# Fitting a minibinder to a thioredoxin domain

The surface in question is a patch of loops and helices around a Cys-Val-Thr-Cys motif in a thioredoxin domain-containing protein from Bacteroidota. A 71-residue helical minibinder covers it. Every structure and binding outcome here is a computer prediction, not a measurement.

Target sequence: MKKSLFFGFVLLMSVFSISCNSQVKNDNEETVVKASGKIDVYYFHYTRRCVTCETVEDNTKLAIDNINKKRSEGDAILYHVLNLDDAATKAVADKFKVGGQSLIVTTGEKKVDITGNAFINAKNPVKIEEEISKATSKLLNQ

Starting binder: SPNYTKRDIRRDYEVHKDHMRRRGLSRRDIREYDREYNRLERSRRFDEGNEEAMDRLEREFMRIMMRAMRR

Computed backbone of the complex, before any changes:
Amino acid sequence: MKKSLFFGFVLLMSVFSISCNSQVKNDNEETVVKASGKIDVYYFHYTRRCVTCETVEDNTKLAIDNINKKRSEGDAILYHVLNLDDAATKAVADKFKVGGQSLIVTTGEKKVDITGNAFINAKNPVKIEEEISKATSKLLNQ
Amino acid sequence: SPNYTKRDIRRDYEVHKDHMRRRGLSRRDIREYDREYNRLERSRRFDEGNEEAMDRLEREFMRIMMRAMRR
Repeated sequence: MKKSLFFGFVLLMSVFSISCNSQVKNDNEETVVKASGKIDVYYFHYTRRCVTCETVEDNTKLAIDNINKKRSEGDAILYHVLNLDDAATKAVADKFKVGGQSLIVTTGEKKVDITGNAFINAKNPVKIEEEISKATSKLLNQ
Repeated sequence: SPNYTKRDIRRDYEVHKDHMRRRGLSRRDIREYDREYNRLERSRRFDEGNEEAMDRLEREFMRIMMRAMRR
């Protein structure tokens, strides 16, 4: 309908899919305020990475996958890995008042910062899983 | 033997300092971290167990970062 194709090779892929879908569904990402009751985990990192930084990312994914095996699809914890040096990350980082590399568990309105405990236990996905589960319980029981 | 090399530990140390600078930690905080790294690097623990050395480095980094963030 509106335009179509136009693939000038690069331009096409970044913008238009959003334009088509956004008009039918929601406004900017903000509109999908996702919802209550759902838990999201955000790992914010920088471009320059340490070994421990990468280990935390990988073991957090393993921890979340393990938690989700025990959850229904509608209650699955979503994992977001975002680069703070990417301009697109700024809005999300500002929303959560994140000032640097962080691992947070959130319902959207409230958050629990588990960065310190996760990095001290970087090689232990069982301990990271415990921290995420504890943070989740704290958020949902408030 | 150890799971980390001395090169891995040095990489983490340099990246930690970059993170400290990005978060605006003071030169005093960064020098405190430098002194602890240098002490660790010269210790027998650094040569005997790089995993233990990495754990100590990570704990010291987090201690300084958490102290700074409480302000």

In the starting model, the binder's first helix runs along target Tyr46 and the stretch from Arg48 to Thr52, while its third helix meets target Phe119, Ile120 and Lys123. Each step mutates the best binder so far, called the reference, and is compared with it.

## 1. What does His16Phe do?

Binder His16, in the first helix, only grazes target Cys50. Phenylalanine offers a larger, nonpolar ring.

Result: Predicted binding is greatly reduced, and the model cannot place the binder with confidence. The site may need histidine's polarity or smaller size.

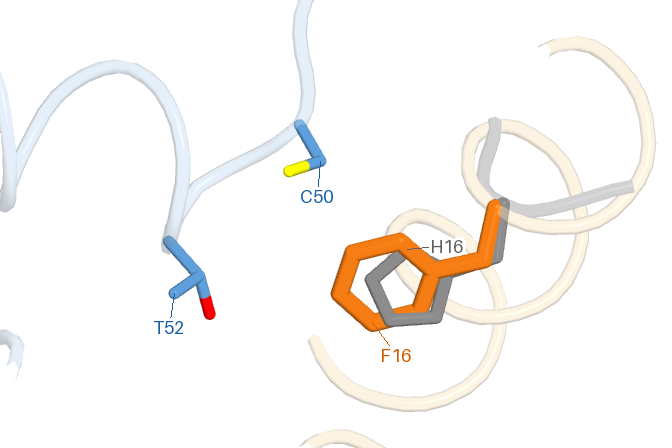
His16Phe overlaid on the reference pose near target Cys50 and Thr52, with the old side chain gray, the new one orange and target residues blue. Throughout, dashed lines are the polar contacts of just the one model drawn; the discussion ignores those that don't recur across predictions.

## 2. How do Asp18Glu and Arg27Glu fare together?

Binder Asp18, in the first helix, brushes target Arg48. Arg27, in the second, has no lasting contact with the target.

Result: The pair ranks far worse, with no reliable pose. One mutation lengthens an acid and the other reverses a charge, and this step cannot separate their effects.

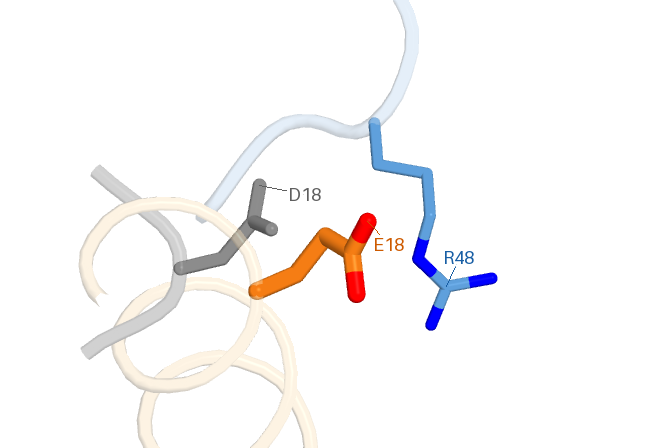
Asp18Glu beside target Arg48.

## 3. What follows from Arg45Glu?

Binder Arg45 sits in a loop, without a steady target partner. Glutamate reverses its charge.

Result: Predicted binding is much weaker, and the binder's placement becomes uncertain. Contacts with the target do not explain this, though the charge could matter within the binder itself.

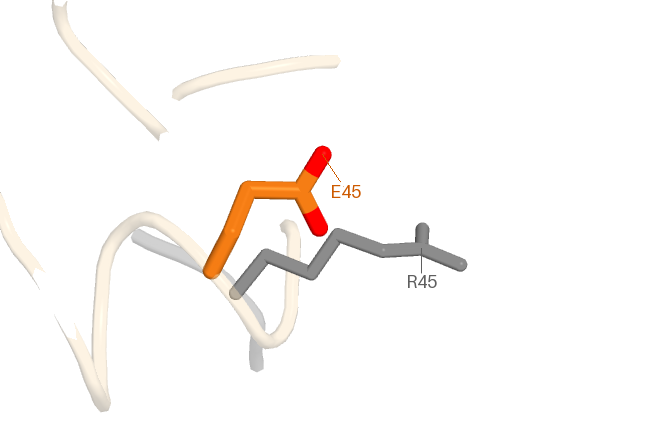
Arg45Glu overlaid on the reference pose, with no target residue close enough to draw.

## 4. What does Asp18Glu do alone?

This mutation keeps the negative charge that lightly touches target Arg48 and extends it by one methylene group.

Result: Predicted binding is reduced, again without a dependable pose. Even this conservative change is disfavored, for no reason the contacts reveal. The larger drop in step 2 suggests that Arg27Glu adds a cost there.

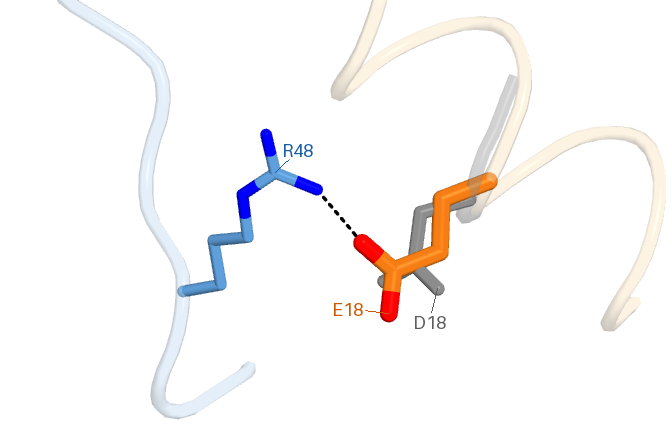
The single mutation Asp18Glu near target Arg48.

## 5. How does Glu14Leu change things?

Binder Glu14, also in the first helix, makes glancing contact with target Arg48. Leucine is hydrophobic and uncharged.

Result: The mutation is predicted to diminish binding sharply, and no convincing arrangement emerges. An acid near the target's arginine may supply useful attraction even with little direct contact.

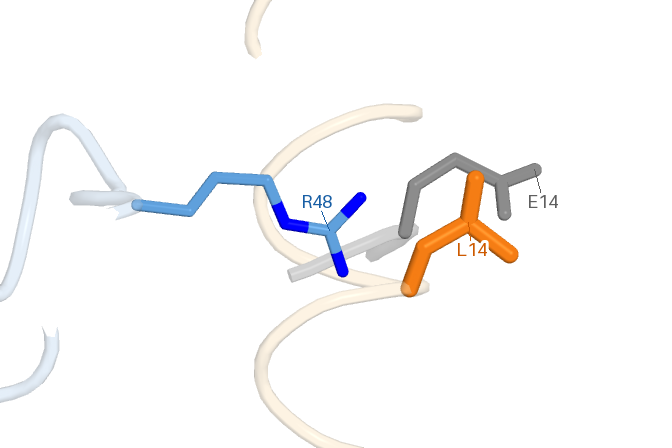
Glu14Leu next to target Arg48.

## 6. What happens with Arg11Ile?

From the first helix, binder Arg11 hydrogen-bonds to the backbone of target Arg49, rests against Cys50 and forms a salt bridge with Glu54.

Result: This variant ranks far worse and cannot be positioned reliably. Isoleucine is shorter and its side chain can make neither polar interaction, a likely reason for the loss.

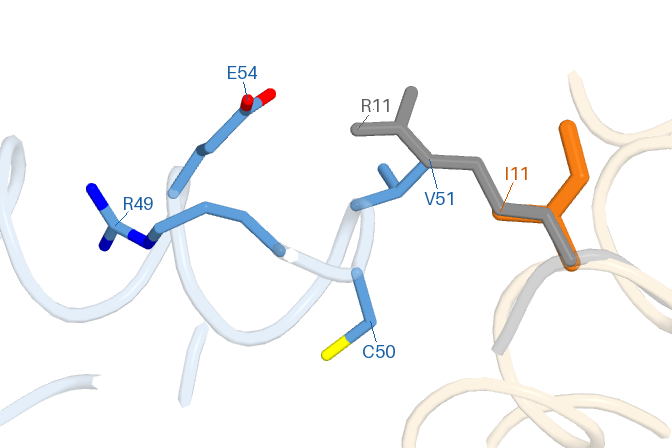
Arg11Ile overlaid on the reference pose, with target Arg49, Cys50, Val51 and Glu54.

## 7. What is the effect of Val15Glu?

Binder Val15, midway along the first helix, nestles against target Arg48, Arg49 and Cys50. Glutamate brings a negative charge to this spot.

Result: Predicted binding is far weaker, with the pose left in doubt. Neighboring arginines might seem to invite an acid, but this position probably needs compact nonpolar packing, and burying a charge is costly.

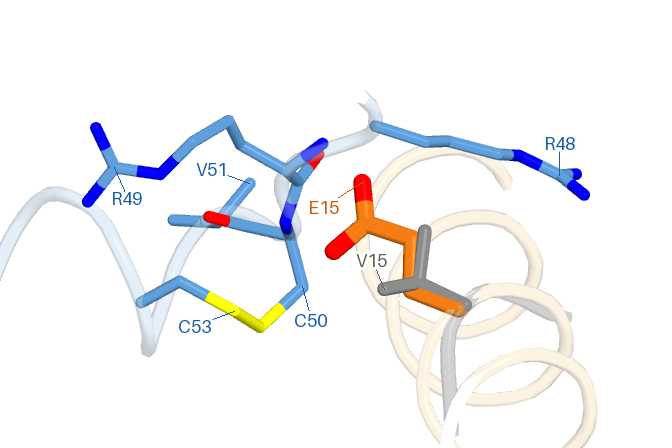
Val15Glu overlaid on the reference pose, with target Arg48, Arg49, Cys50, Val51 and Cys53.

## 8. How do Lys6Arg and Ser43Ile fare together?

Neither binder Lys6, in the first helix, nor Ser43, in the second, keeps contact with the target. One mutation preserves a positive charge, and the other adds hydrophobic bulk.

Result: The pair ranks worse, and its placement is unreliable. The contacts offer no explanation, so the starting design remains the reference.

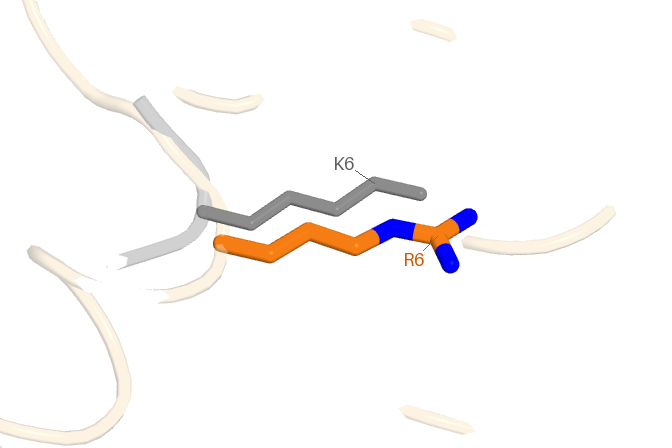
Lys6Arg from the double mutant, with no target residue near enough to show.

## 9. What does Lys6Arg do alone?

Here binder Lys6, which has no regular target partner, trades its amino group for a guanidinium, while Ser43 stays.

Result: Predicted binding is greatly improved, and this variant becomes the reference. Arg6 makes no steady target contact either, so any benefit is presumably indirect, perhaps through a steadier first helix. The comparison points to Ser43Ile as the liability in step 8.

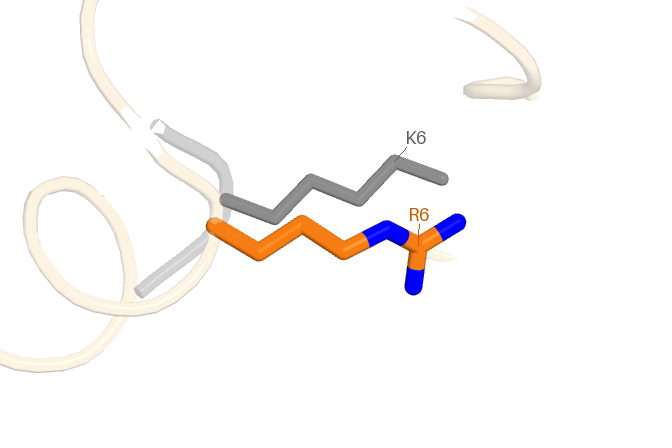
The single mutation Lys6Arg, with no target residue within drawing range.

## 10. What comes of Glu58His and Phe61Ile?

Both positions lie in the binder's third helix. In the reference, Glu58 leans on target Phe119, while Phe61 has no persistent target contact.

Result: Predicted binding is stronger, and both mutations join Lys6Arg in the new reference. His58 hydrogen-bonds to target Thr52, while Ile61 still has no steady partner on the target.

Elsewhere, binder His16 settles against target Cys50, His19 hydrogen-bonds to the backbone of target Arg48, and Asp55 forms a salt bridge with target Lys123. Binder Tyr4 leaves target Val51 and Lys123, and Arg11 leaves target Cys50. The new polar contacts plausibly outweigh these losses, but neither mutation can be credited alone.

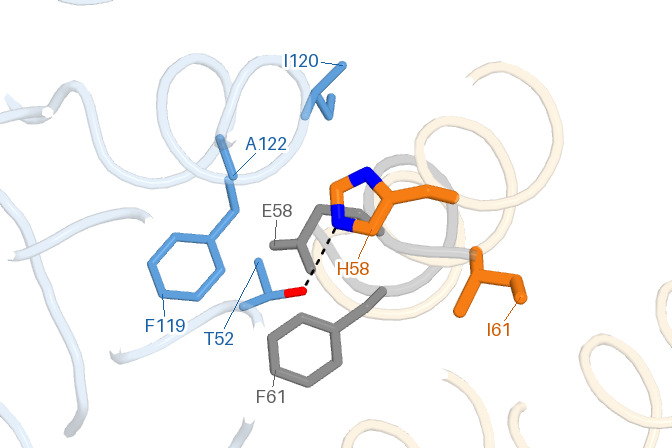
Glu58His and Phe61Ile, with the previous binder overlaid on the new pose, near target Thr52, Phe119, Ile120 and Ala122.

## 11. How does His16Met compare?

Binder His16 now rests against target Cys50. Methionine replaces its ring with a flexible, nonpolar chain.

Result: Predicted binding is much reduced. The binder adopts a different pose, in which Met16 has no stable target contact. Together with step 1, this suggests that hydrophobicity cannot replace histidine's shape and polarity here.

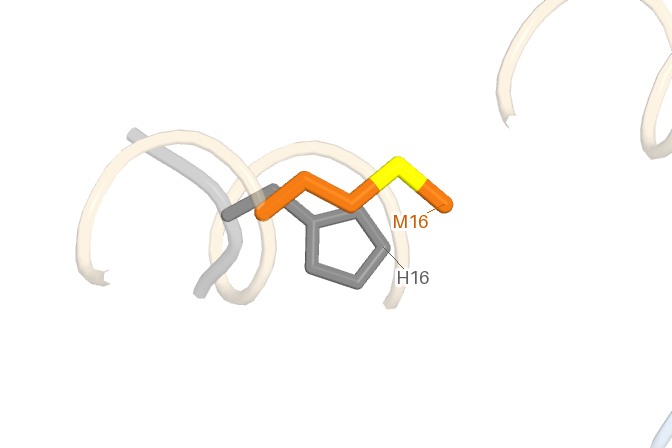
His16Met, with the previous binder overlaid on the new pose and no target residue close enough to draw.

## 12. What does Ser1Arg do?

Ser1, at the binder's N-terminus, does not consistently reach the target. Arginine is longer and positively charged.

Result: The variant ranks far worse. Arg1 lies against target Lys123, binder Tyr4 regains target Val51 and Lys123, and Arg11 forms a salt bridge with target Glu54. However, binder His16 loses target Cys50 and Met65 loses target Phe119. Those losses, or like charges meeting at Lys123, may outweigh the added contacts.

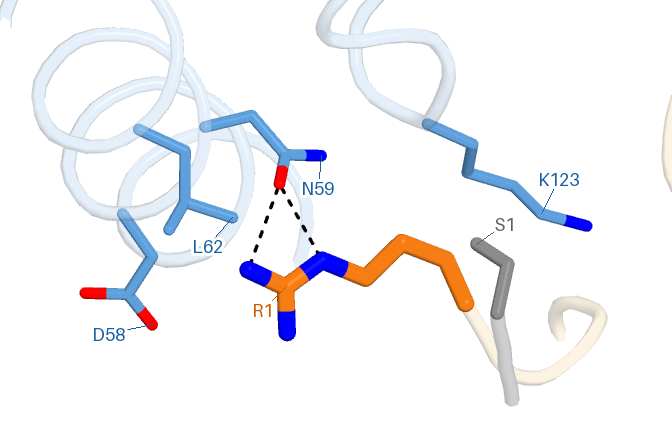
Ser1Arg with target Asp58, Asn59, Leu62 and Lys123.

## 13. What happens with Asp8Leu and Asp12Ile?

In the first helix, binder Asp8 touches target Val51. Asp12 sits against target Cys50 and hydrogen-bonds to the backbone of Val51 and Thr52, as well as to the Thr52 side chain.

Result: Predicted binding is far weaker, and no trustworthy pose remains. Aspartate suits the exposed backbone NH groups at the start of a helix, which isoleucine cannot satisfy. That is a likely cause, although Asp8Leu may contribute.

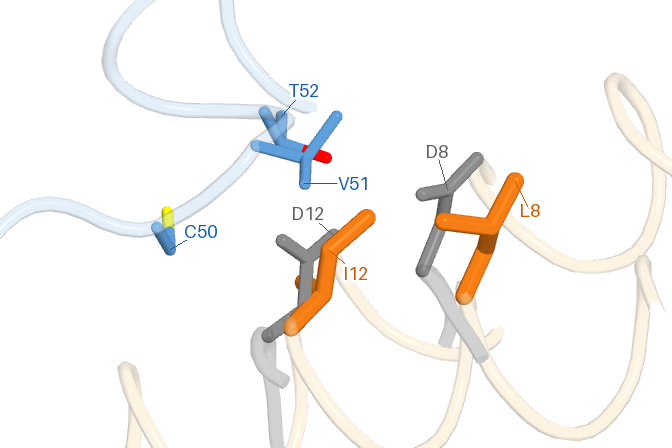
Asp12Ile and Asp8Leu overlaid on the reference pose, with target Cys50, Val51 and Thr52.

## 14. How do Arg11Asn and Val15Ile fare?

Binder Arg11 hydrogen-bonds to the backbone of target Arg49, and Val15 fits against target Arg48, Arg49 and Cys50.

Result: The pair is predicted to diminish binding. Ile15 keeps valine's partners, and binder Tyr4 and Asp12 gain contact with target Val51, but Asn11 has no steady hold on the target. As in step 6, arginine's reach may be what is missing, though a cost from Ile15 cannot be excluded.

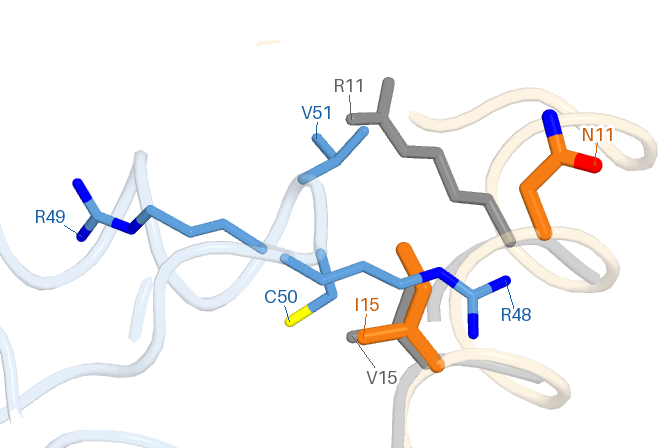
Val15Ile and Arg11Asn with target Arg48, Arg49, Cys50 and Val51.

## 15. What follows from Glu51Lys and Arg59Leu?

In the third helix, binder Glu51 skims target Lys123, and Arg59 lies against target Ile120.

Result: This combination ranks much worse. Leu59 still meets Ile120, but Lys51 has no lasting target contact. Binder Ser1 gains a hydrogen bond to the backbone of target Lys123, and Tyr4 returns to target Val51 and Lys123. Meanwhile, binder Met62 loses target Ile120 and Met65 loses target Phe119. Charge repulsion near Lys123 and looser hydrophobic packing could both contribute.

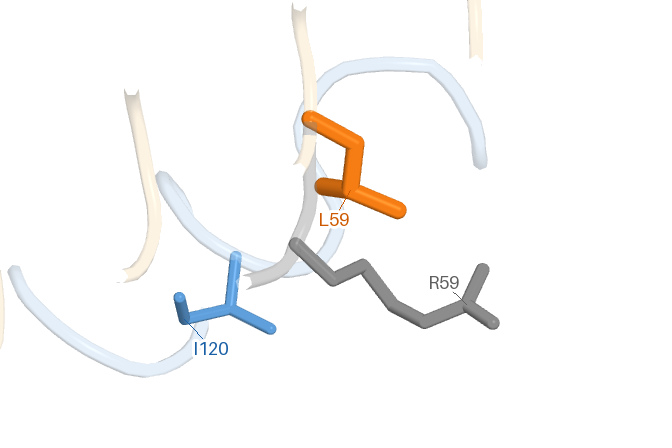
Arg59Leu against target Ile120.

## 16. What is the effect of Asp12His and Glu14Gln?

Binder Asp12 touches target Cys50 and hydrogen-bonds to Val51 and Thr52, while Glu14 lightly contacts target Arg48. Both replacements remove a negative charge.

Result: Predicted binding is sharply reduced, leaving the binder's position unresolved. Histidine probably cannot reproduce aspartate's hydrogen bonds, and glutamine gives up the charge attraction to Arg48. Their separate costs are unknown.

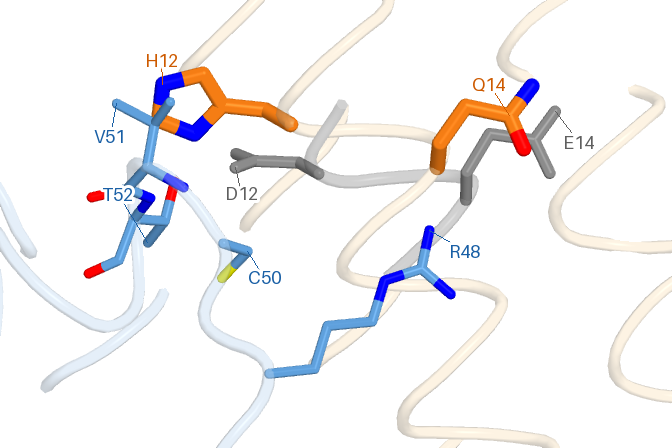
Asp12His and Glu14Gln overlaid on the reference pose, with target Arg48, Cys50, Val51 and Thr52.

## 17. What comes of Val15Met and Met62Gln?

Binder Val15 sits against target Arg48, Arg49 and Cys50. In the third helix, Met62 nestles among target Thr52, Phe119 and Ile120.

Result: The variant ranks far worse, and the model finds no dependable placement. Methionine may be too long for position 15, and glutamine too polar for the largely hydrophobic patch at 62. Either could account for the drop.

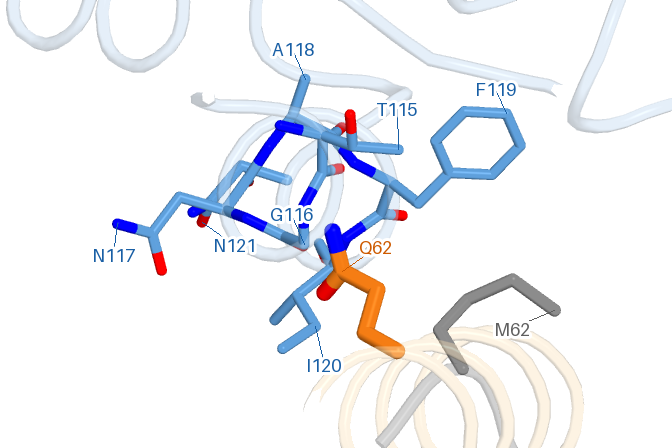
Met62Gln overlaid on the reference pose, with the target stretch from Thr115 to Asn121.

## The best design

The reference from step 10, carrying Lys6Arg, Glu58His and Phe61Ile, is the overall best. It ranks far better than the start, and its interface is predicted with confidence.

Final binder: SPNYTRRDIRRDYEVHKDHMRRRGLSRRDIREYDREYNRLERSRRFDEGNEEAMDRLHREIMRIMMRAMRR

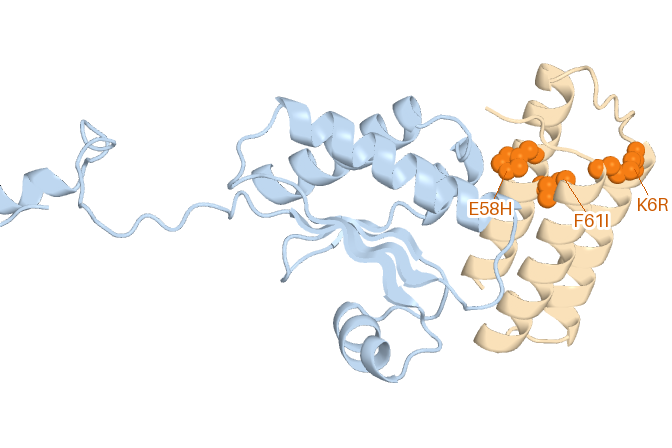
The final complex, with the target pale blue, the binder pale orange and side chains that differ from the start as orange spheres.

## What this target wants from a binder

Along the binder's first helix, the predictions favor aspartate at 12 to hydrogen-bond with target Val51 and Thr52, and a long arginine at 11 to reach the backbone of target Arg49. They also favor compact valine at 15 and histidine at 16 against target Cys50, with Glu14 and Asp18 kept near target Arg48. Binder His19 and Arg22 cover target Tyr46, and Arg22 pairs with target Asp85, though neither position was varied.

On the third helix, the favored design sets nonpolar Met62 and Met65 against target Phe119, with Met62 and binder Arg59 and Arg63 also meeting target Ile120. Binder Met66 covers target Thr115 and Gly116. At the polar edge, binder His58, introduced along with Ile61, hydrogen-bonds to target Thr52, and Asp55 pairs with target Lys123.

The predictions argue against stripping acids from the first helix's binding face, shortening Arg11, putting a charge at 15 or making 16 nonpolar. Added positive charge near target Lys123 also looks unfavorable, and extra contacts at the binder's N-terminus do not appear to make up for lost packing against target Phe119. Positions without steady target contact deserve attention too: arginine is strongly favored over lysine at 6, and over glutamate at 45.